# Nanobody mutations against a JAB1/MPN/MOV34 domain protein

The target was a JAB1/MPN/MOV34 metalloenzyme domain-containing protein from Sphingomonadales.

Target sequence: MWVMEIEVTSAVLKRLRSEAERAAPEECCGILLGGGNSIADALPAANVAQDPRRHFEVDPQTLVDAHRAARAGGPEVAGYYHSHPMGPAFPSATDRAMASGDGRIWAIIGKDDVTFWRDGEEGFLRLSCRLRER

Starting nanobody, numbered sequentially along the chain: QVQLQESGGGLVQPGGSLRLSCAASGLTSSIGFMSWYRQAPGKERELVATTSISGGSTQYADSVKGRFTISRDNAKNTVSLQMNSLKPEDTAVYYCNLDALELVLMRDYWGQGTQVTVSS

A model of the two together, with the target as the first chain:
């Protein structure tokens, strides 16, 4: 399991870039909605970290509500996103420490790019991205 | 760290009852969900019943409403599924699931499953 491909809508990518730009120099964060191989929507969340310029913490209420909605027949939680306004679009040491290996997708928004990663049992695996116009 | 162990599965006649239990060891969070899922041969895993760890909300699949009851024993850190009026279509492997807030993200844990067989 080396490189895998996911589908992302152009609207989601535009939303992610816009949220990162709005929040800079603070990290933005939120929830990716869709399936195991696709991302169809993004749900912004407040970054409640003590130092939001260097860290992110997804608002716990937003996080729990999204998981509750998925259990009530709403859209599934595909994963999470956050931005690196002063760093590359790659998982940091802190990101790797938070990862649980549960197979969810992480999107990381840098200054010039957005990258996608599978949170696998042996660490983050880089995903290639195929854009879909829905 | 977190471990889930199911028990209580078995063979039962249509119309009978079973009670499944799931013991969670190592759980430190009070925020999240404990759930039962099932998977019949050739089908996708489906949610059967879910309850919040705090005990404030409970939901059931339409196919089991009125027949199954999920409950939680805080003292033993267990979740149970009382299954009444069982039908052959309830035959499946039943899985315990814990999805809990750890640090700043939700983390998913699964048991190994317990077989329930309802045969006429």
């Amino acid at each position: 399991m080396w490189v895998m491909e996911i589908e992302v809508t152009s609207a989601v990518l535009k939303r992610l870039r816009s949220e990162a730009e709005r929040a800079a120099p603070e990290e933005c964060c939120g929830i990716l909605l869709g399936g195991g191989n696709s991302i169809a929507d993004a749900l912004p969340a407040a970054n409640v970290a003590q130092d939001p310029r260097r860290h992110f913490e997804v608002d716990p209420q937003t996080l729990v509500d999204a998981h509750r909605a998925a259990r009530a027949g709403g859209p599934e939680v595909a994963g999470y996103y956050h931005s690196h306004p002063m760093g590359p679009a790659f998982p940091s040491a802190t990101d790797r420490a938070m990862a649980s290996g549960d197979g969810r997708i992480w999107a990381i928004i840098g200054k010039d790019d957005v990258t996608f990663w599978r949170d696998g049992e042996e660490g983050f695996l880089r995903l290639s991205c195929r854009l879909r116009e829905r | 760290q977190v471990q889930l162990q199911e028990s209580g599965g078995g063979l039962v006649q249509p119309g009978g009852s079973l009670r499944l239990s799931c013991a969670a060891s190592g759980l430190t969070s009070s925020i999240g969900f404990m759930s039962w899922y099932r998977q019949a041969p050739g089908k996708e895993r489906e949610l059967v019943a879910t309850t919040s760890i705090s005990g404030g909300s409970t939901q059931y699949a339409d196919s089991v409403k009125g027949r199954f009851t999920i409950s939680r024993d805080n003292a033993k850190n267990t979740v149970s599924l009382q299954m009444n009026s069982l039908k052959p279509e309830d035959t499946a492997v039943y899985y315990c699931n814990l999805d809990a807030l750890e640090l700043v993200l939700m983390r998913d844990y699964w048991g190994q499953g317990t077989q329930v067989t309802v045969s006429s």

Every structure and binding change here was predicted by computation, not measured.

## Round 1: Leu105 to Phe

Changing Leu105 to Phe, in the binder's CDR3 loop, lowered predicted affinity. The leucine had rested against the target's Tyr80 and Trp106. The variant could not be placed reliably, so the cause was unclear, and the starting design remained the running best.

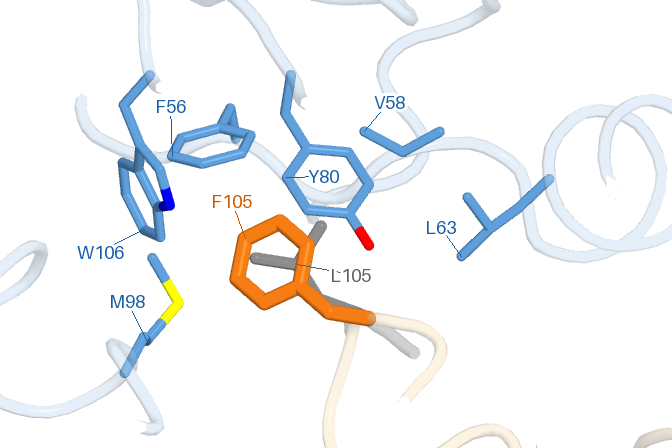
Leu105 to Phe, with the old side chain gray, the new one orange, and target residues, including Tyr80 and Trp106, blue. Each close-up shows one of several predicted models, with close polar atoms joined by dashes; the text goes by what most predictions agree on, which may be fewer bonds.

## Round 2: Phe33 to Tyr

With Phe33 to Tyr in CDR1, the nanobody was predicted to bind more weakly. The phenylalanine had lain across Val64, His67, Arg68 and Arg71 on a target helix. An added hydroxyl may have fitted poorly there, though no dependable complex emerged to show it.

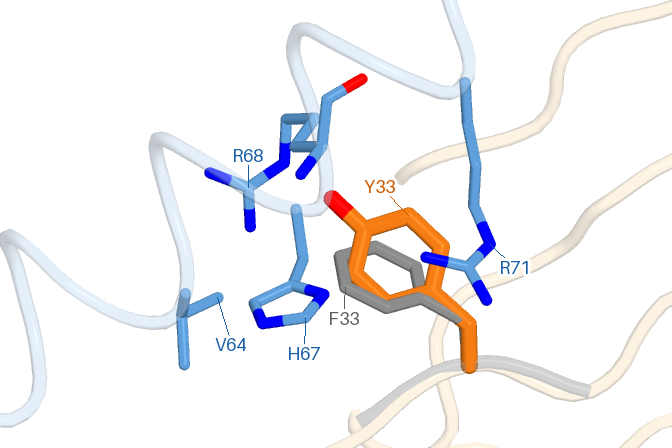
Phe33 to Tyr, overlaid on the earlier pose, beside target Val64, His67, Arg68 and Arg71.

## Round 3: Leu101 to Gly

Leu101 to Gly, in CDR3, was inferior by the score. The leucine had only grazed the target's Pro60 and Leu63, and the variant's placement was uncertain. Glycine may have made the loop too flexible.

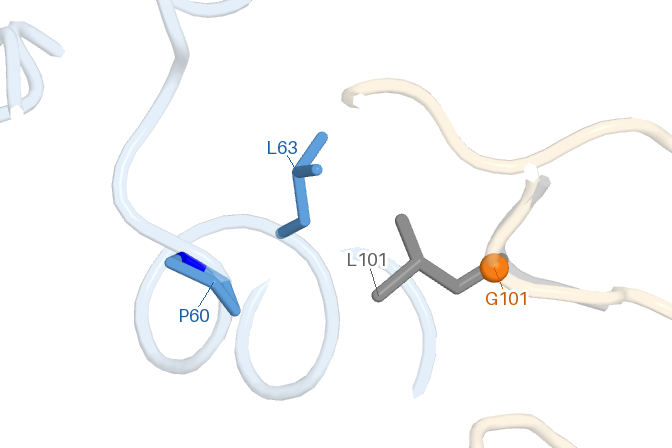
Leu101 to Gly, near target Pro60 and Leu63.

## Round 4: Asp99 to Glu

Predicted affinity was lower with Asp99 to Glu in CDR3. The aspartate had formed a hydrogen bond to the target's His67 and salt bridges to its Arg71 and Arg104. Glutamate kept the charge, so its extra length was the likely problem, although its contacts could not be established.

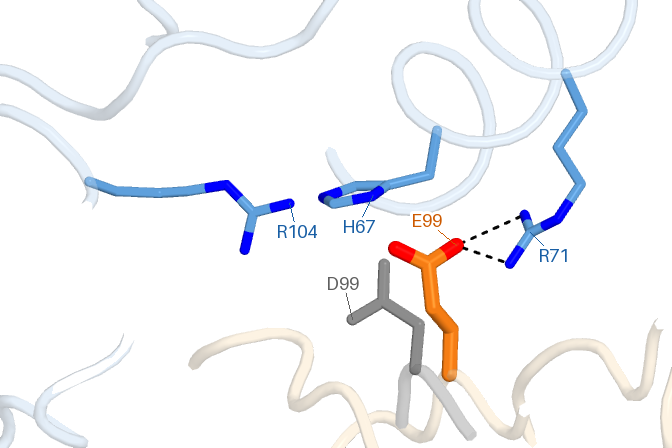
Asp99 to Glu, with target His67, Arg71 and Arg104.

## Round 5: Ser52 to Asp

The mutation Ser52 to Asp, in CDR2, gave a design predicted to bind more tightly, which became the running best. Serine had lacked a steady partner, whereas aspartate formed a salt bridge with the target's Arg68. Elsewhere, the binder's Asn97 lost its hydrogen bond to target Arg71. A polar group better suited to the surroundings of Arg68 may have outweighed that loss.

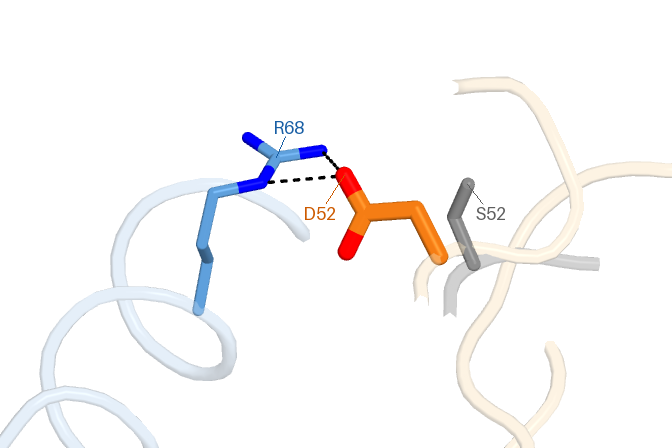
Ser52 to Asp, beside target Arg68.

## Round 6: Leu105 to Phe

On the design carrying Asp52, Leu105 to Phe left predicted affinity about the same and was not kept. The ring retained the target's Tyr80 and Trp106 and also reached Phe56 and Met98. However, binder Val104 lost contact with Met98, and binder Asp99 lost its salt bridge to target Arg104. Gains and losses may have cancelled.

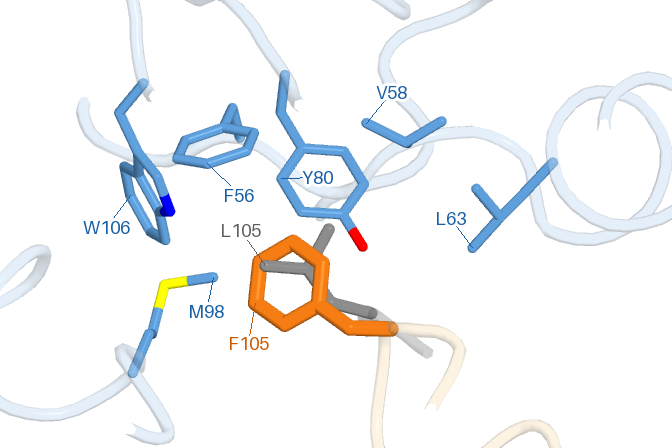
Leu105 to Phe, among target Phe56, Tyr80, Met98 and Trp106.

## Round 7: Arg107 to Asp

Arg107 to Asp, in CDR3, was far inferior by the score. The arginine had touched the target's Ser100, and the variant had no trustworthy binding geometry. Another negative charge beside the binder's own Asp108 may have disturbed the loop.

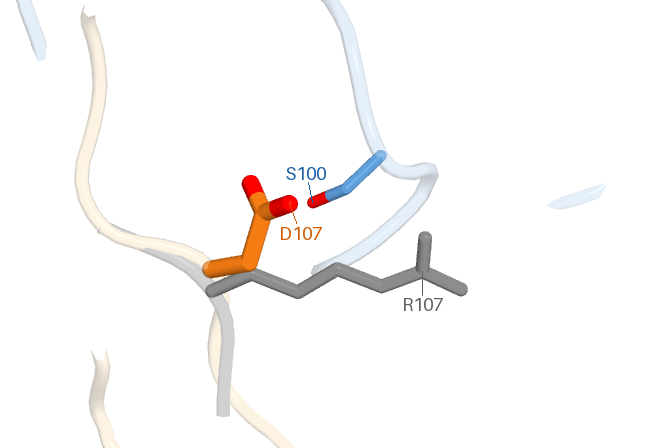
Arg107 to Asp, near target Ser100.

## Round 8: Val104 to Phe and Leu105 to Phe

Together, Val104 to Phe and Leu105 to Phe in CDR3 gave much higher predicted affinity, and both were carried forward. Phe104 met the target's Glu57 and Met98, as valine had, while Phe105 added Met98 to the leucine's partners, Tyr80 and Trp106. Binder Asp99 lost its salt bridge to target Arg104, and binder Arg107 parted from target Ser100.

Since Phe105 alone had made little difference, the gain required Phe104, either by itself or with its neighbour. The adjacent rings plausibly covered the hydrophobic surface around Met98 more fully.

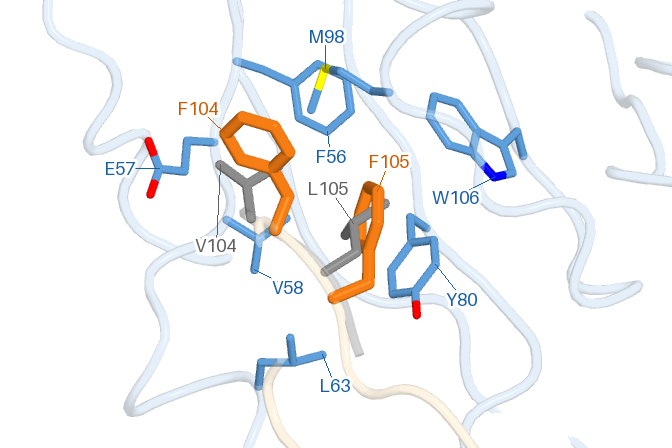
Val104 to Phe and Leu105 to Phe, with target Glu57, Tyr80, Met98 and Trp106.

## Round 9: Phe104 to Ile

After Phe104 to Ile, the binder was predicted to bind far more weakly than the running best. Isoleucine still touched the target's Glu57 and Met98, so the partners alone did not explain the drop. A broad, flat ring perhaps covered them better than a branched chain.

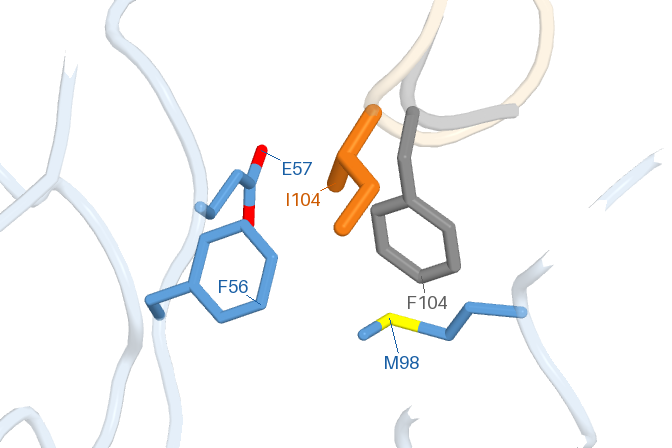
Phe104 to Ile, beside target Phe56, Glu57 and Met98.

## Round 10: Gln59 to Phe and Asn97 to Tyr

Pairing Gln59 to Phe in CDR2 with Asn97 to Tyr in CDR3 sharply lowered predicted affinity. Phe59 gave up the glutamine's contact with target Ala72. Tyr97 pressed against target Arg71, which the asparagine had only brushed, while binder Asp99 lost its packing there. The tyrosine may have crowded that site, but neither mutation was tested alone.

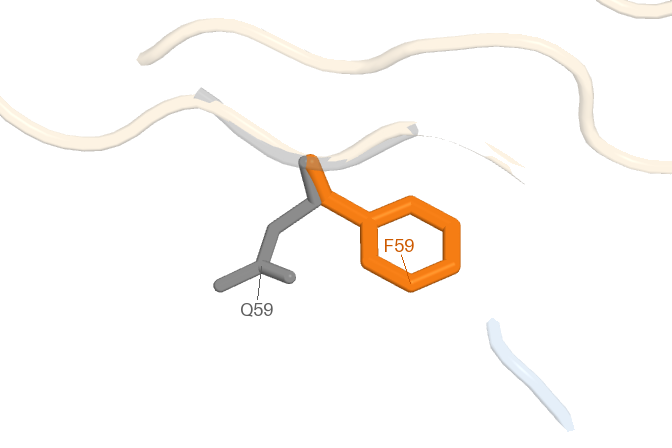
Gln59 to Phe, with the old binder overlaid on the new pose and no target residue close enough to draw.

## Round 11: Phe33 to Tyr

Tried on the current running best, Phe33 to Tyr was far inferior by the score. Again, no reliable arrangement replaced the phenylalanine's contacts with target Val64, His67, Arg68 and Arg71. Losses in two backgrounds suggested that this helix face accommodated the hydroxyl poorly.

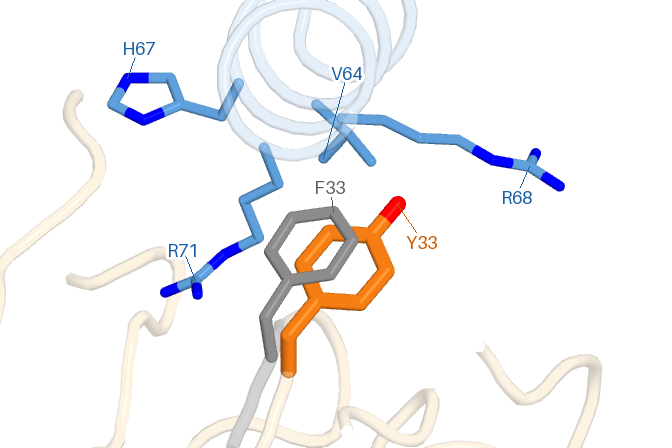
Phe33 to Tyr, with target Val64, His67, Arg68 and Arg71.

## Round 12: Phe104 to Asn

The binder with Phe104 to Asn was predicted to bind more weakly. Asparagine stayed against the target's Glu57 but lost Met98, probably sacrificing hydrophobic contact. It cost less than isoleucine had, so hydrophobicity alone did not seem to govern this position.

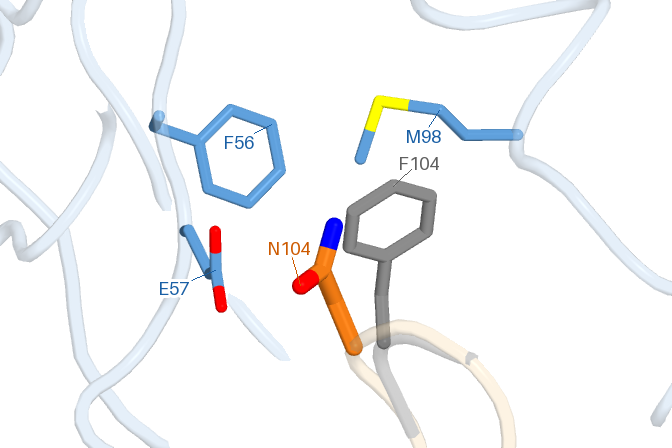
Phe104 to Asn, near target Phe56, Glu57 and Met98.

## Round 13: Phe105 to Tyr

Predicted affinity was much lower with Phe105 to Tyr. The binder's new ring kept target Tyr80 but exchanged Met98 and Trp106 for Ser100. Burying a hydroxyl without a partner is costly, which may have pushed the ring away from its hydrophobic neighbours.

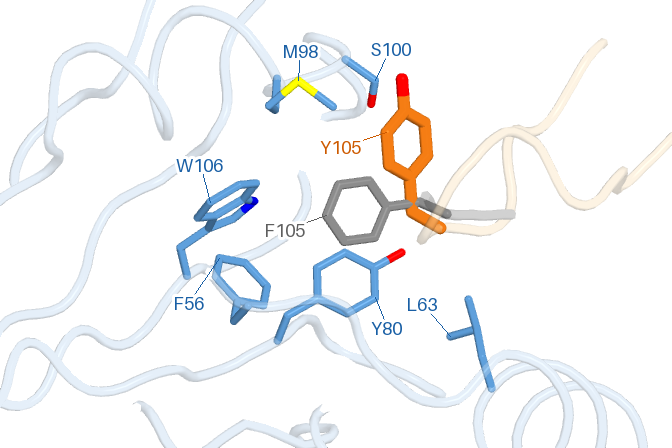
Phe105 to Tyr, among target Tyr80, Met98, Ser100 and Trp106.

## Round 14: Asp99 to Asn

Asp99 to Asn was far superior by the score and joined the running best. Asparagine gave up the salt bridge to target Arg71 but stayed against that residue, kept the hydrogen bond to His67, and now nestled against the histidine too. Binder Asp108 gained a salt bridge to Arg71, and binder Met106 reached target Val64.

Position 99 apparently needed a short hydrogen-bonding group more than a charge, and neutralizing it may have let Asp108 approach the arginine.

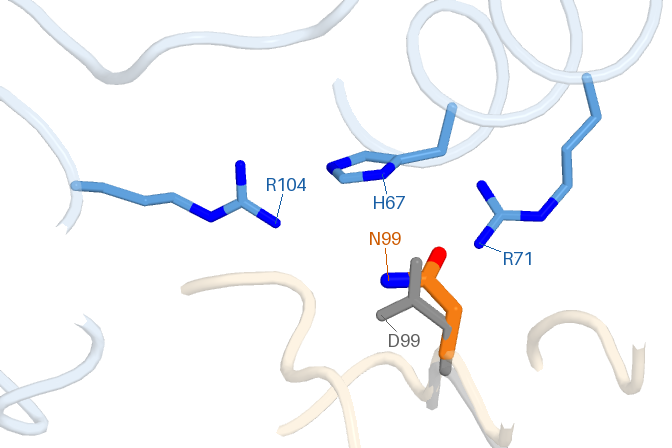
Asp99 to Asn, beside target His67, Arg71 and Arg104.

## Round 15: Asp52 to Tyr and Met106 to Lys

With Asp52 to Tyr in CDR2 and Met106 to Lys in CDR3, the design was predicted to bind far more weakly. Aspartate had paired with target Arg68, and methionine had lain against Leu63, Val64 and His67. A charged lysine plausibly suited that largely hydrophobic patch badly, but the complex was uncertain and the two effects were inseparable.

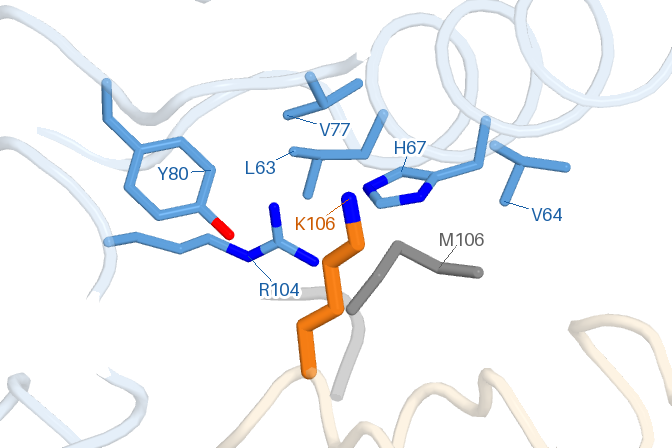
Met106 to Lys, overlaid on the earlier pose, near target Leu63, Val64 and His67.

## Round 16: Asp52 to Asn

Asp52 to Asn was about level by the score, so the binder kept Asp52. The salt bridge to target Arg68 vanished, with no lasting contact in its place. That bridge alone therefore seemed unlikely to explain the earlier gain over serine. The size and polarity shared by aspartate and asparagine may have mattered more.

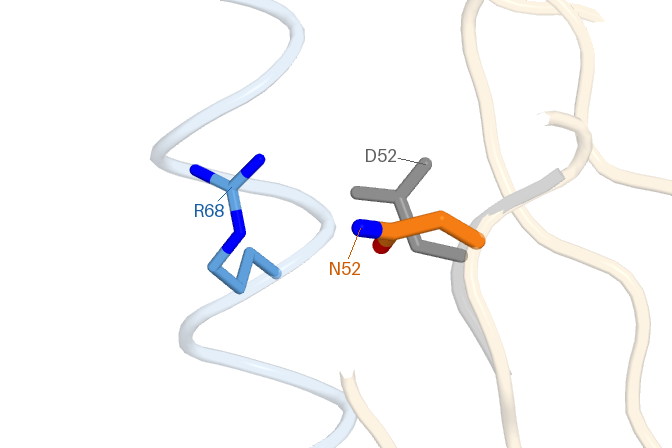
Asp52 to Asn, beside target Arg68.

## Round 17: Asn99 to Asp and Met106 to Phe

Combining Asn99 to Asp with Met106 to Phe gave far lower predicted affinity. Binder Asp99 regained the salt bridge to target Arg71 as Asp108 lost its own. Phe106 kept the methionine's partners, but binder Phe33 and Leu101 lost target Val64 and Pro60, respectively. Undoing round 14 probably accounted for much of the drop, leaving the effect of Phe106 unknown.

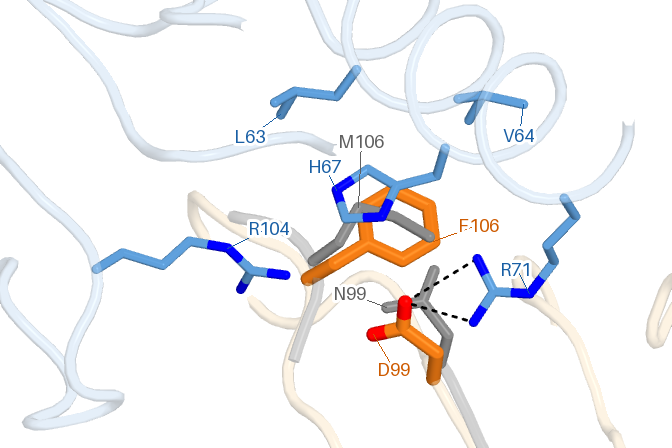
Asn99 to Asp and Met106 to Phe, with target Leu63, Val64, His67, Arg71 and Arg104.

## Round 18: Phe33 to Asn and Phe104 to His

The pair Phe33 to Asn and Phe104 to His was inferior by the score. His104 kept target Glu57 and Met98 and added a hydrogen bond to Glu57. Asn33 hydrogen-bonded to target Arg71 but lost Val64, His67 and Arg68. Binder Asn99 traded packing against Arg71 for a hydrogen bond, while Thr50 and Gln59 lost target Arg71 and Ala72, respectively. The new hydrogen bonds apparently did not repay the lost packing, though neither mutation was isolated.

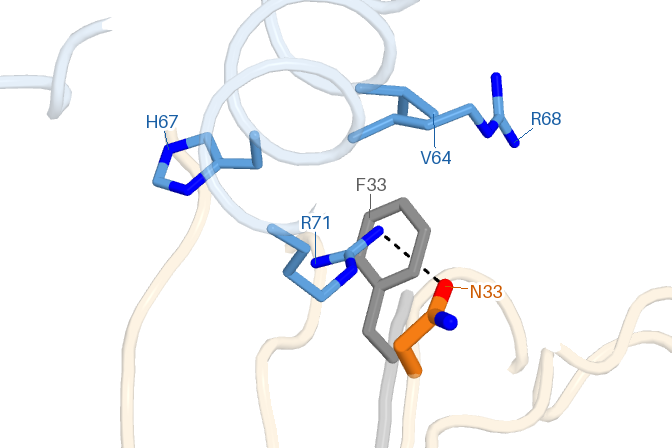
Phe33 to Asn, with target Val64, His67, Arg68 and Arg71.

## The final design

The overall best was the design from round 14, carrying Ser52 to Asp, Asp99 to Asn, Val104 to Phe and Leu105 to Phe. It was predicted to bind far more tightly than the start, with a confidently modelled interface.

Final sequence: QVQLQESGGGLVQPGGSLRLSCAASGLTSSIGFMSWYRQAPGKERELVATTDISGGSTQYADSVKGRFTISRDNAKNTVSLQMNSLKPEDTAVYYCNLNALELFFMRDYWGQGTQVTVSS

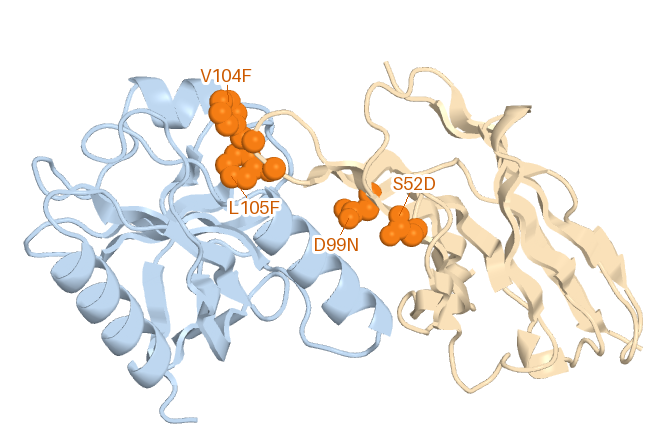
The final complex, with the target pale blue, the binder pale orange and the mutated side chains as orange spheres.

## What this target wanted from a binder

The predictions favored adjacent phenylalanines in CDR3, with Phe104 over the target's Glu57 and Met98, and Phe105 among its Phe56, Tyr80, Met98 and Trp106. Phe105 brought no gain on its own. Along the target helix, binder Phe33 covered Val64, His67, Arg68 and Arg71, while the hydrophobic Met106 lay against Leu63, Val64 and His67.

Near the target's arginines, the predictions favored short polar side chains, not necessarily charged ones. Neutral Asn99 hydrogen-bonded to target His67, leaving binder Asp108 to pair with target Arg71 and Arg104. At binder position 52, aspartate and asparagine served about equally.

The predictions disfavored tyrosine at binder positions 33 and 105, isoleucine or asparagine at 104, an acid at 99, glycine at 101 and aspartate at 107. Overall, they appeared to reward well-fitted packing more consistently than added salt bridges or hydrogen bonds.